Our target was the polo box domain of the Giardia intestinalis serine/threonine-protein kinase PLK: FLKKWKLYDDGTLCLLFNTKVFQVNFADHSKVVVAHRSVTFMSEKREIYTYPSEYLKDDRFSFKELRRRVDRARKYYEIIKA

We started from this antibody Fv: VH: QVQLVQSGAEVKKPGASVKVSCKASGYTFTDYRLHWVRQAPGQGLEWMGYIDADDGKTKYAQNFQDRVTMTRDTSISTAYMELSRLRSDDTAVYYCARGISPRLPQPAFGYWGQGTTVTVSS VL: DIVMSQSPSSLSASVGDRVTITCKSSQSLLYSVDNKNYLAWYQQKPGKSPKLLIYWASTRASGVPDRFSGSGSGTDFTLTISSLQPEDFATYYCQQSLSGYTFGQGTKLEIK

Backbone model:
């Protein structure tokens, strides 16, 4: 179930689930879902990209937009989990 | 249609430097890294390093660490490789190369420039 | 460092022949995170830049004819040309991309 949520003034919606899955719906209608073993990005054009979380530690994996979205989500997570 | 177009052939003396350019078109330049690979006459391929077109971060192969500098100019979608203190065994064809997709741990080089011949002779 | 060895160094064959080229790595190229082997094959004709044929050991790159196939896992890999064509004269290179980028020394394919 949904454990916590917050809607920010810019329209960004953060969702924290009891499973520790964390979703951010960004103002531009894109989304990122951070789970324990995977990360998913949905673009504003509804293209879906899912990867093992371990790719984020792999220097060969550059996917800049995904990395920026995950970094923003982690910052929201630190605020909301408190 | 992805294209990588390199600068023309160079003849240099030992001790000089050479700077090779690689102009990219047909894709978003800042989404990819550009790699440099050389091939001495009659020899195989040797990876030299990459530059990240977005932030300019570089990674160099150990053998080139102290002599190579990679740069880029995003306004003209161009990457550069400069090799200093040239020796005769630096005579080779130098290629720029791009990966298949920015969305994968890079498995291979899908696109290559035409190559730039650098001849180092005394 | 991962060392790549190819065999044979050179090979002569006729149009229509089935050709195999092997590549061995000094350590496994299997990436446990995604279960893919980070091994690629390239074709290079004289005076031309390399052309990617295969990546992840067995995935054909876009536009590469079906007669080219890759196989193998771990440390042992094979490039197969099922029916050799006149335009397949070239040197073939394998490449690992698991840790850095290292190429095999090449296999020169000549027609009889």
């Amino acid at each position: 179930f949904l454990k916590k949520w917050k809607l920010y003034d810019d329209g960004t919606l953060c969702l924290l689930f009891n499973t520790k899955v964390f979703q951010v719906n960004f103002a531009d209608h894109s989304k990122v879902v951070v789970a324990h073993r995977s990360v998913t990005f949905m673009s504003e054009k509804r293209e879906i990209y899912t990867y093992p979380s371990e790719y984020l530690k792999d220097d060969r994996f550059s996917f800049k937009e995904l990395r920026r979205r995950v970094d923003r989500a982690r910052k929201y997570y630190e605020i909301i989990k408190a | 249609q992805v294209q990588l177009v390199q600068s023309g052939a160079e003849v240099k003396k030992p001790g000089a430097s050479v700077k090779v350019s690689c102009k990219a078109s047909g894709y978003t330049f800042t989404d990819y890294r550009l790699h440099w690979v050389r091939q001495a006459p009659g020899q195989g391929l040797e990876w030299m390093g990459y530059i990240d077109a977005d932030d300019g971060k570089t990674k160099y192969a150990q053998n080139f660490q102290d002599r190579v500098t990679m740069t880029r100019d995003t306004s003209i979608s161009t990457a550069y490789m400069e090799l200093s203190r040239l020796r005769s065994d630096d005579t080779a064809v130098y290629y720029c190369a791009r990966g298949i997709s920015p969305r994968l741990p890079q498995p291979a080089f899908g696109y290559w420039g035409q190559g730039t011949t650098v001849t180092v002779s005394s | 460092d991962i060392v790549m060895s190819q065999s044979p160094s050179s090979l002569s064959a006729s149009v229509g022949d089935r050709v195999t080229i092997t590549c061995k790595s000094s350590q496994s190229l299997l990436y446990s995170v995604d279960n893919k082997n980070y091994l690629a094959w390239y074709q290079q004709k004289p005076g031309k830049s390399p052309k990617l044929l295969i990546y992840w050991a067995s995935t054909r790159a876009s536009g590469v004819p079906d007669r080219f196939s890759g196989s193998g896992s771990g440390t042992d890999f094979t490039l197969t040309i099922s029916s050799l064509q006149p335009e397949d004269f070239a040197t073939y290179y394998c490449q690992q991309s698991l840790s850095g980028y290292t190429f095999g020394q090449g296999t020169k394919l000549e027609i009889k």

The site centred on a target loop running from Asp58 to Phe63, flanked by Tyr49, Tyr51 and Pro52 on a strand and by Glu54, Tyr55, Lys64 and Arg68 in helices. Every structure and binding effect here was computed, and none was measured. Numbering is sequential along each chain, not by an antibody scheme.

We began with heavy-chain R103L, in CDR-H3. The arginine lay against target Tyr49 and Phe63, its backbone hydrogen-bonded to Tyr51. The predicted binding call was a large loss. No reliable pose emerged, so the contacts could not tell us why, and the starting design remained the running best.

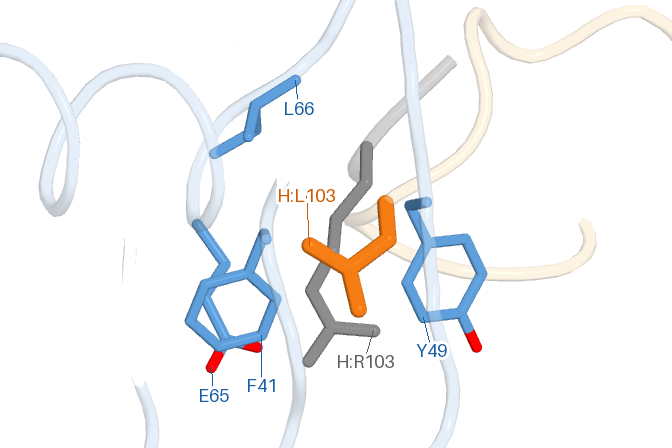
Heavy-chain R103L near target Phe41, Tyr49, Glu65 and Leu66, with the old binder overlaid on the new pose: old side chain gray, new orange, target blue. Throughout, dashed lines are the polar contacts of just the one model drawn; the description keeps to bonds found in a majority of the models.

Round two paired heavy-chain R103L with light-chain L98N, replacing a CDR-L3 leucine that only grazed target Arg60. Computed binding for the pair was far weaker. The pose was again uncertain, and we could say only that the asparagine had not made up for the heavy-chain substitution.

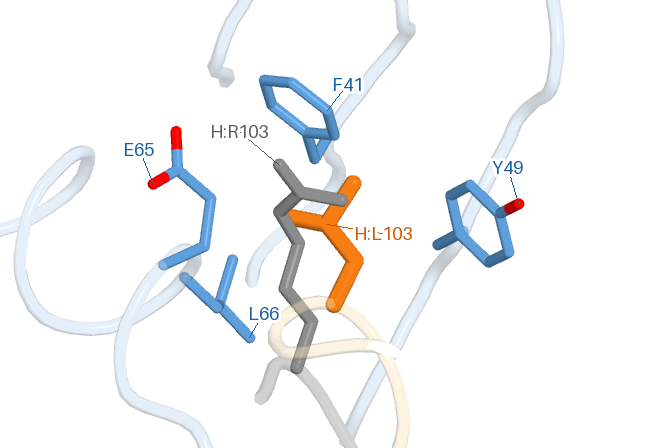
Heavy-chain R103L, old binder overlaid on the new pose, with target Phe41, Tyr49, Glu65 and Leu66.

Round three combined heavy-chain R33P, R103P and P105L. Besides the CDR-H3 arginine, this replaced a CDR-H1 arginine salt-bridged to target Asp59 and a proline nestled among target Tyr55, Arg60 and Phe61. This binder was predicted to underperform the running best by a wide margin. Both new prolines met target Ser62, and the leucine touched Tyr55, Asp58 and Phe61. Bonds to target Asp59 vanished, as did the backbone bond from heavy-chain Pro102 to target Phe63, suggesting that CDR-H3 had shifted.

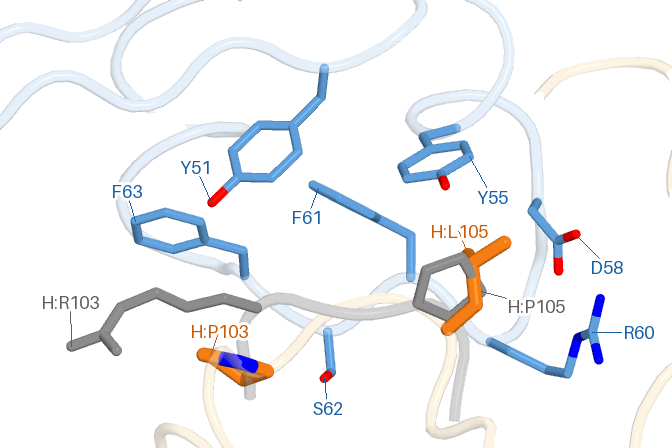
Heavy-chain P105L and R103P with target Tyr55, Phe61, Ser62 and Phe63.

Round four brought heavy-chain R33K and A53P with light-chain L98N. The arginine had held target Asp59, the CDR-H2 alanine had no lasting contact, and the leucine skimmed target Arg60. Following these substitutions, the binder was predicted to bind more strongly, and all three were carried forward. The lysine hydrogen-bonded to target Ser62 and the Asp59 backbone, while the other two stayed peripheral. Salt bridges from heavy-chain positions 33 and 55 were actually lost, so the contacts did not explain the gain. Proline might have stiffened CDR-H2, but no substitution could claim sole credit.

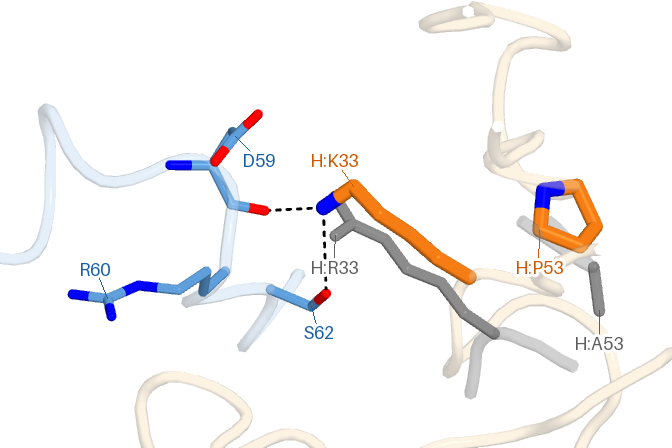
Heavy-chain R33K and A53P with target Asp59, Arg60 and Ser62.

Round five tried heavy-chain P105Y and light-chain Y31D. Both old residues leaned on target Tyr55, and the CDR-L1 tyrosine also hydrogen-bonded to target Asp58. Relative to the running best, the pair greatly weakened the modelled association. There was no trustworthy pose, so crowding by the new ring and repulsion between aspartates remained guesses.

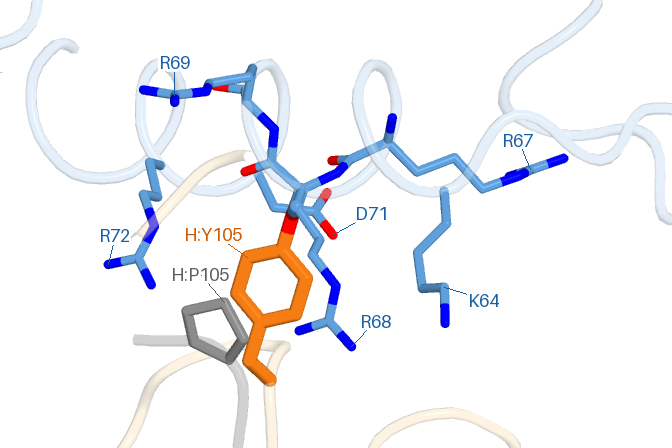
Heavy-chain P105Y, old binder overlaid on the new pose, with target Lys64, Arg67, Arg68 and Asp71.

Round six returned to heavy-chain R103L, removing the arginine beside target Tyr49 and Phe63 from the updated binder. The predicted call was essentially no change, and the substitution was not kept. Leucine preserved the backbone bond to target Tyr51 and the contact with Phe63. Compared with round one, this suggested that its cost depended on the rest of the binder.

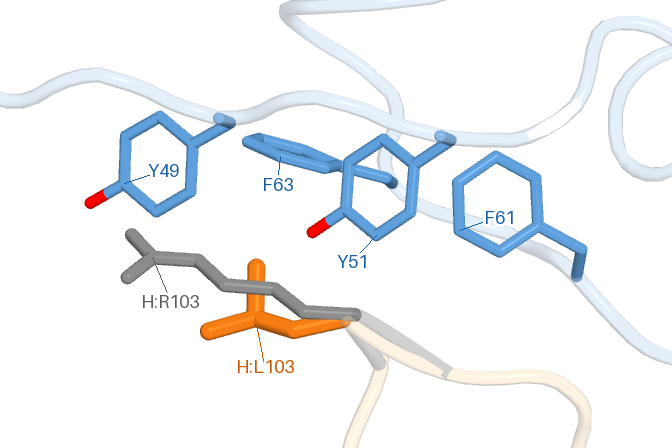
Heavy-chain R103L with target Tyr49, Tyr51, Phe61 and Phe63.

Round seven tested heavy-chain K59Y, at a CDR-H2 lysine salt-bridged to target Asp59. Computed binding was about unaltered, and the lysine stayed. Tyrosine found no steady partner, but heavy-chain Lys33 took over the bridge, which probably compensated.

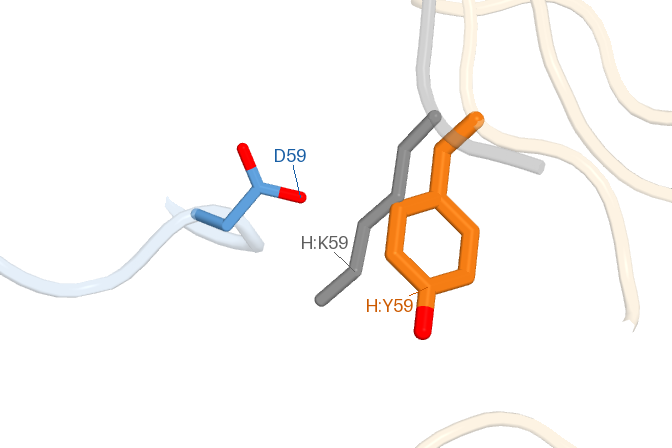
Heavy-chain K59Y with target Asp59.

Round eight made heavy-chain Q106Y, where the CDR-H3 glutamine bonded to target Arg60, backbone to backbone. In the prediction, this binder fell far short of the running best. The tyrosine lost that bond and merely brushed target Phe61, and heavy-chain Pro102 let go of target Phe63. CDR-H1 gained contacts, suggesting that the antibody had shifted at the expense of its backbone pairing.

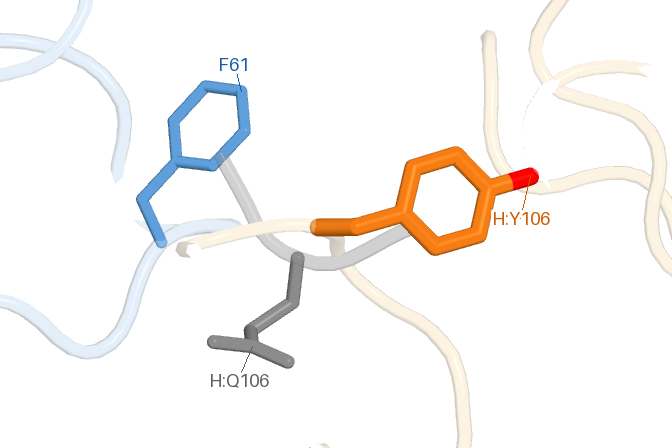
Heavy-chain Q106Y, old binder overlaid on the new pose, with target Phe61.

Round nine joined heavy-chain D31E and R103H. The CDR-H1 aspartate hardly reached target Ser62 and Lys64, while the arginine rested on Tyr49 and Phe63. Following both substitutions, the binder was expected to bind about as strongly as before, and neither was kept. Glutamate stayed at the fringe. Histidine, like leucine, retained target Phe63 and the backbone bond to Tyr51, so arginine itself seemed dispensable in this background.

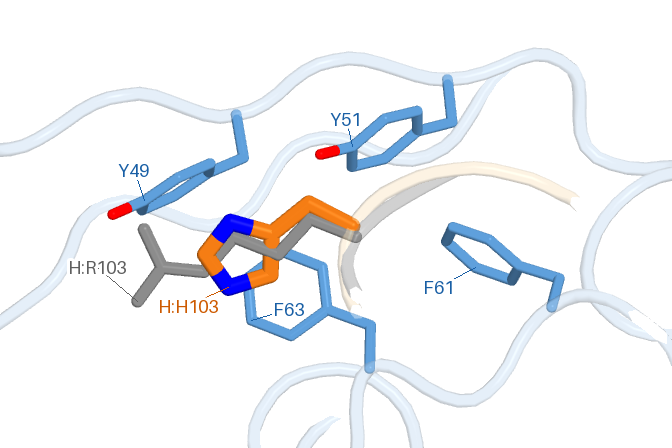
Heavy-chain R103H with target Tyr49, Tyr51, Phe61 and Phe63.

Round ten introduced heavy-chain L104H, at a CDR-H3 leucine in faint contact with target Arg60 and Phe61. Relative to the running best, it strengthened the predicted association and was carried forward. Histidine touched the target just as lightly, but neighbouring heavy-chain Pro105 now reached target Asp58. Perhaps a more polar side chain suited this little-engaged position and helped the loop settle.

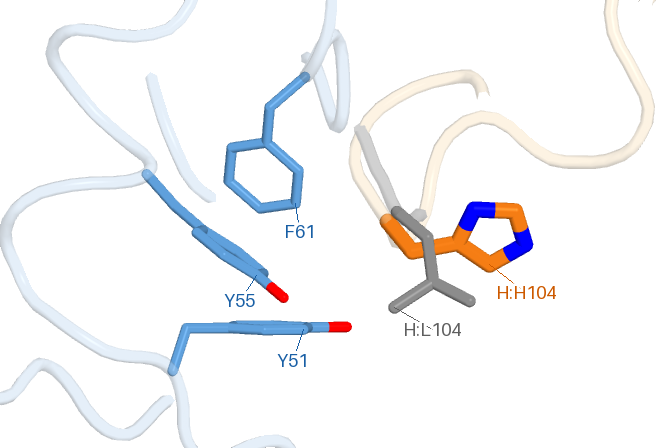
Heavy-chain L104H with target Tyr51, Tyr55 and Phe61.

Round eleven combined heavy-chain P105L and Q106F. The proline sat among target Tyr55, Asp58, Arg60 and Phe61, and the glutamine lay along Arg60, bonded through its backbone. The predicted call was no real change, so the running best stood. Both replacements kept those contacts, showing that an aromatic ring at heavy-chain 106 could coexist with the backbone bond. Light-chain Tyr31 lost its hold on target Tyr55 and Asp58, possibly offset by new hydrogen bonds to target Arg60 and Lys64.

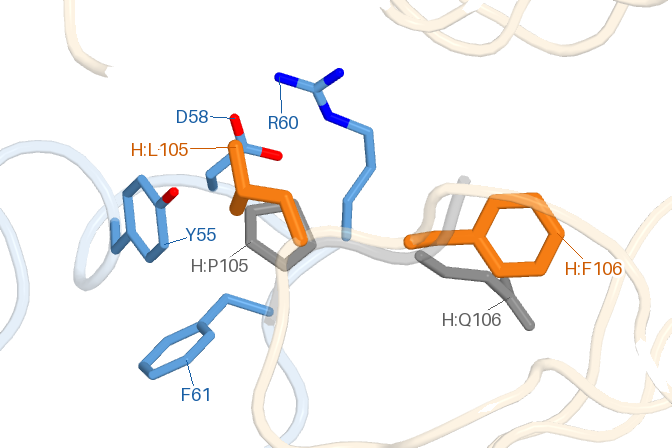
Heavy-chain P105L and Q106F with target Tyr55, Asp58, Arg60 and Phe61.

Round twelve tried heavy-chain D31H, at the aspartate that skimmed target Ser62 and Lys64. Computed binding was roughly unaltered, and the substitution was left behind. Histidine only grazed target Ser62, as suited a rim position. Heavy-chain Asp54 lost its salt bridge to target Arg68 without evident cost.

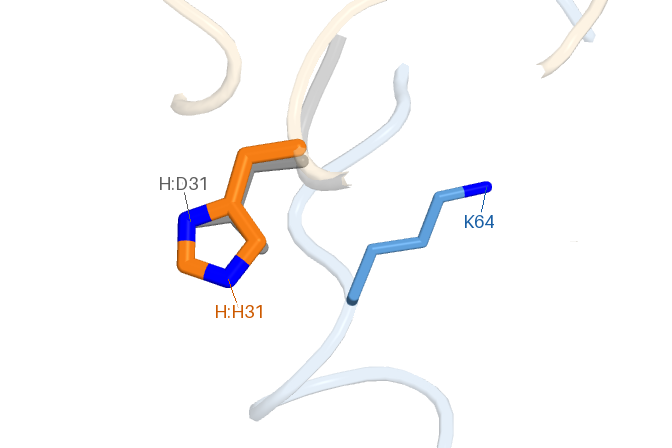
Heavy-chain D31H with target Lys64.

Round thirteen brought heavy-chain K33E and D54Y with light-chain Y101L. The lysine bonded to the backbone of target Asp59, the CDR-H2 aspartate touched Lys64 and bridged to Arg68, and the CDR-L3 tyrosine brushed Arg60. This binder was predicted to underperform the running best. Glutamate turned to target Ser62 and Lys64, the new tyrosine hydrogen-bonded to Arg68, and leucine made no stable contact. Heavy-chain Tyr50 and Lys59 both released target Asp59. An acid placed near that aspartate may have broken up its partners, though the round did not isolate this.

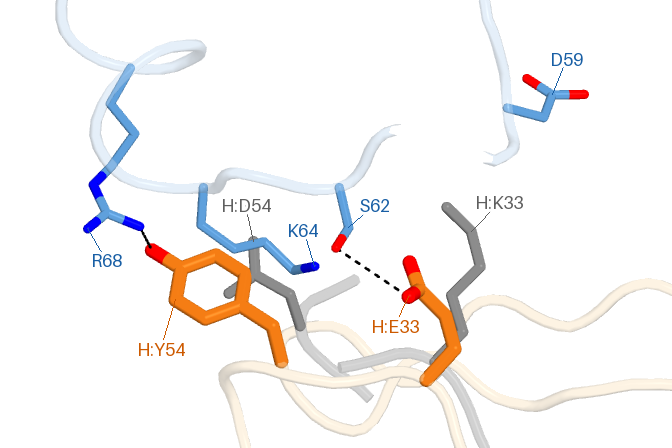
Heavy-chain K33E and D54Y with target Asp59, Ser62, Lys64 and Arg68.

Round fourteen paired heavy-chain D31N, at the rim near target Ser62 and Lys64, with heavy-chain P102M, whose proline shared a backbone bond with target Phe63. Following these substitutions, the binder was predicted to bind slightly more weakly. Asparagine stayed marginal. Methionine kept the bond and settled against target Phe63, while heavy-chain Arg103 lost that ring. Trading one contact for another may not have repaid the loss of proline's rigidity.

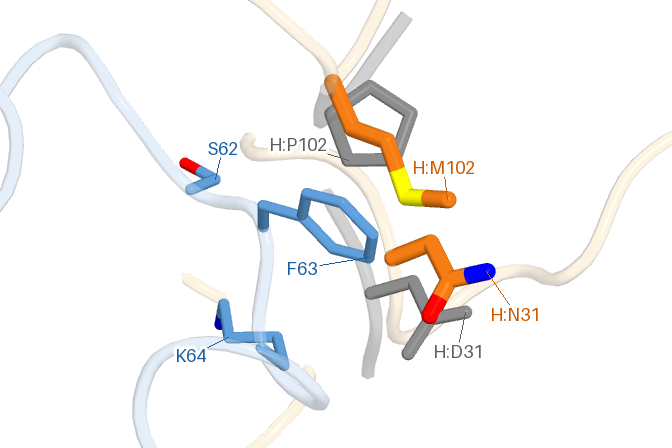
Heavy-chain P102M and D31N with target Ser62, Phe63 and Lys64.

Round fifteen tested heavy-chain Y50R and P105N. The CDR-H2 tyrosine hydrogen-bonded to target Asp59, and the proline occupied the patch around target Tyr55 and Phe61. Relative to the running best, the pair weakened the modelled association. The arginine and heavy-chain Lys33 bridged to target Asp59, but heavy-chain Lys59 stopped doing so. Asparagine hydrogen-bonded to target Asp58 and lost Phe61. Either crowded positive charges or a polar amide against aromatic rings could have been responsible.

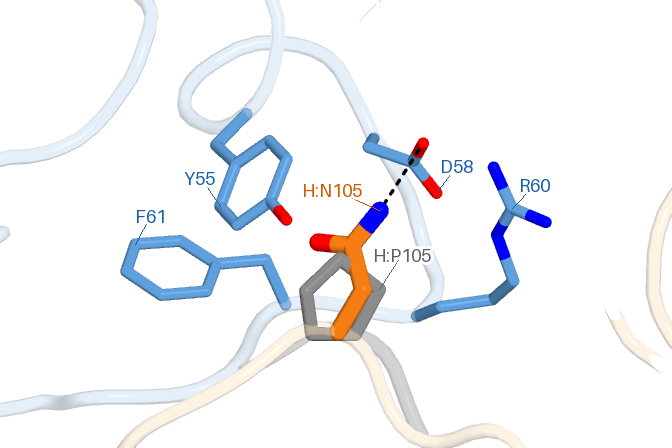
Heavy-chain P105N with target Tyr55, Asp58, Arg60 and Phe61.

Round sixteen made heavy-chain P105F alone, at the proline touching target Tyr55, Asp58, Arg60 and Phe61. The predicted binding call was a loss. Phenylalanine reached the same residues, yet heavy-chain Pro102 lost its backbone bond to target Phe63, and the salt bridges rearranged. The larger ring probably fitted only by displacing the loop around it.

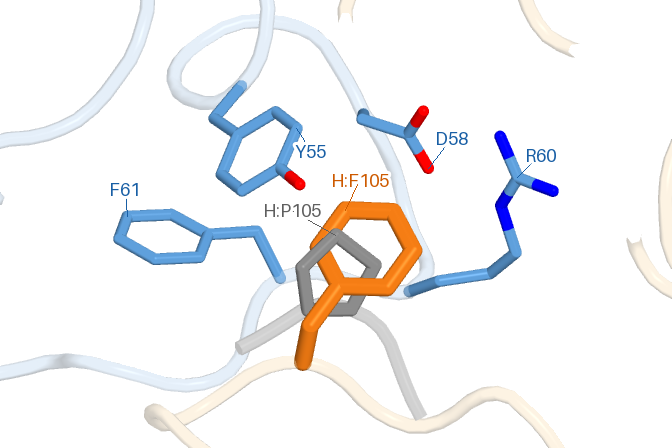
Heavy-chain P105F with target Tyr55, Asp58, Arg60 and Phe61.

Round seventeen combined heavy-chain D54L and light-chain V33Y. The aspartate met target Lys64 and Arg68, and the CDR-L1 valine tucked against target Pro52, Glu54 and Tyr55. Computed binding was weaker. Leucine could not form the salt bridge, and tyrosine retained only target Glu54. Since that bridge had gone without penalty in round twelve, losing the compact valine was the likelier cause, although it was not tested alone.

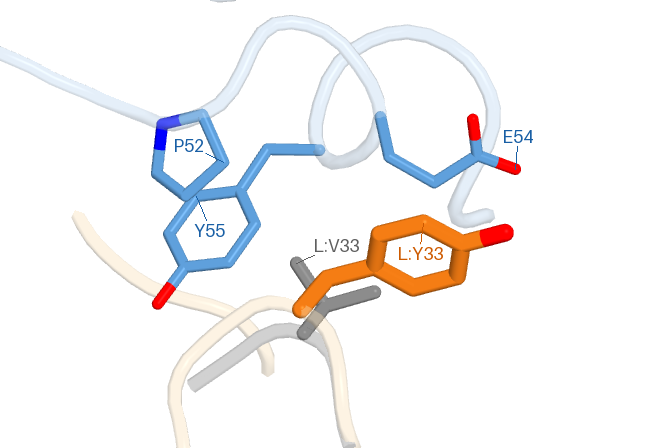
Light-chain V33Y with target Pro52, Glu54 and Tyr55.

Round eighteen made heavy-chain R103P, P105I and Q106Y, replacing residues that spanned the target's aromatic side chains and made backbone bonds to its Tyr51 and Arg60. This binder was predicted to trail far behind the running best. Isoleucine kept the old contacts, and tyrosine kept the bond to target Arg60. The new proline, however, disengaged, and heavy-chain Pro102 lost target Phe63. Proline restricts the backbone and lacks an amide hydrogen, which may have disturbed the loop both here and in round three.

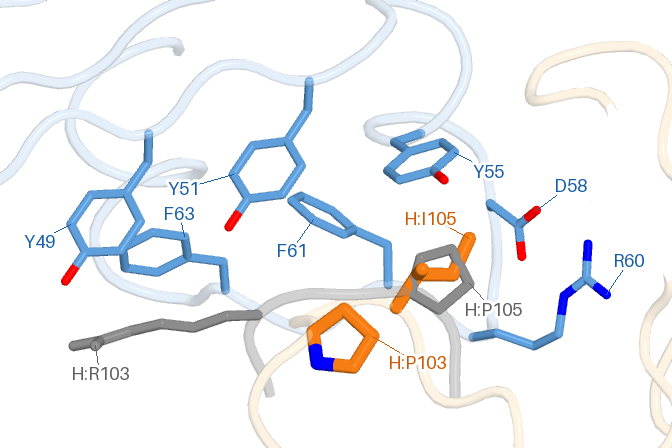
Heavy-chain P105I and R103P with target Tyr49, Tyr51, Tyr55, Phe61 and Phe63.

Round nineteen paired heavy-chain R103L with light-chain N35G. The arginine lay on target Tyr49 and Phe63, hydrogen-bonding to Tyr49 and, through its backbone, to Tyr51. The CDR-L1 asparagine had no regular target contact. Following these substitutions, the binder was predicted to bind slightly more strongly, and both were kept. Leucine gave up the hydrogen bond to target Tyr49 but held both rings and the backbone bond, as suited a nonpolar side chain there. Glycine made no steady contact. Because leucine alone had never helped, the small gain might have come from the glycine or from the changed background.

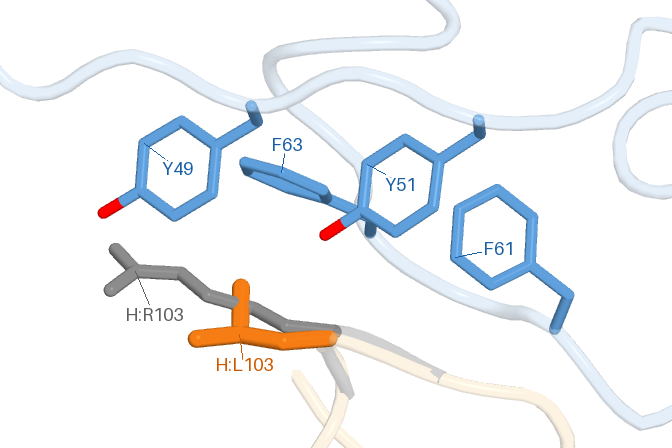
Heavy-chain R103L with target Tyr49, Tyr51, Phe61 and Phe63.

The best design overall carried heavy-chain R33K, A53P, R103L and L104H with light-chain N35G and L98N, and its predicted binding was far better than at the start. Here was its sequence: VH: QVQLVQSGAEVKKPGASVKVSCKASGYTFTDYKLHWVRQAPGQGLEWMGYIDPDDGKTKYAQNFQDRVTMTRDTSISTAYMELSRLRSDDTAVYYCARGISPLHPQPAFGYWGQGTTVTVSS VL: DIVMSQSPSSLSASVGDRVTITCKSSQSLLYSVDGKNYLAWYQQKPGKSPKLLIYWASTRASGVPDRFSGSGSGTDFTLTISSLQPEDFATYYCQQSNSGYTFGQGTKLEIK

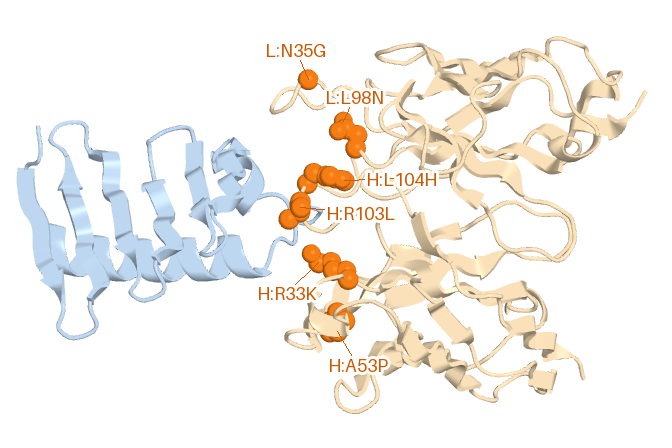
The whole final complex, target pale blue and binder pale orange, with side chains that differ from the start as orange spheres.

So what did this target want? The predictions favored a CDR-H3 whose backbone stayed bonded to the target: heavy-chain 102 to Phe63, 103 to Tyr51 and 106 to Arg60. They favored proline at heavy-chain 102, narrowly, and a compact nonpolar residue at 105, where nothing beat proline. Heavy-chain 103 accepted arginine, histidine or leucine against target Phe63 once the round-four substitutions were present, and histidine outdid leucine at 104. Glutamine was the dependable choice at heavy-chain 106, although phenylalanine was tolerated alongside leucine at 105.

Around that loop, the predictions favored hydrogen-bond donors and positive charge for target Asp59, supplied by heavy-chain Lys33, Tyr50 and Lys59. The best design also retained heavy-chain Asp52 opposite target Lys64, light-chain Tyr31, Val33 and Asp34 around target Tyr55, and light-chain Tyr38 and Ser97 at target Arg60. The clearest things to avoid were an aromatic ring at heavy-chain 105 and tyrosine at 106. On the weaker evidence of combined substitutions, the predictions also disfavored proline at heavy-chain 103, proline or an acid at heavy-chain 33, an acid at light-chain 31 and bulk at light-chain 33.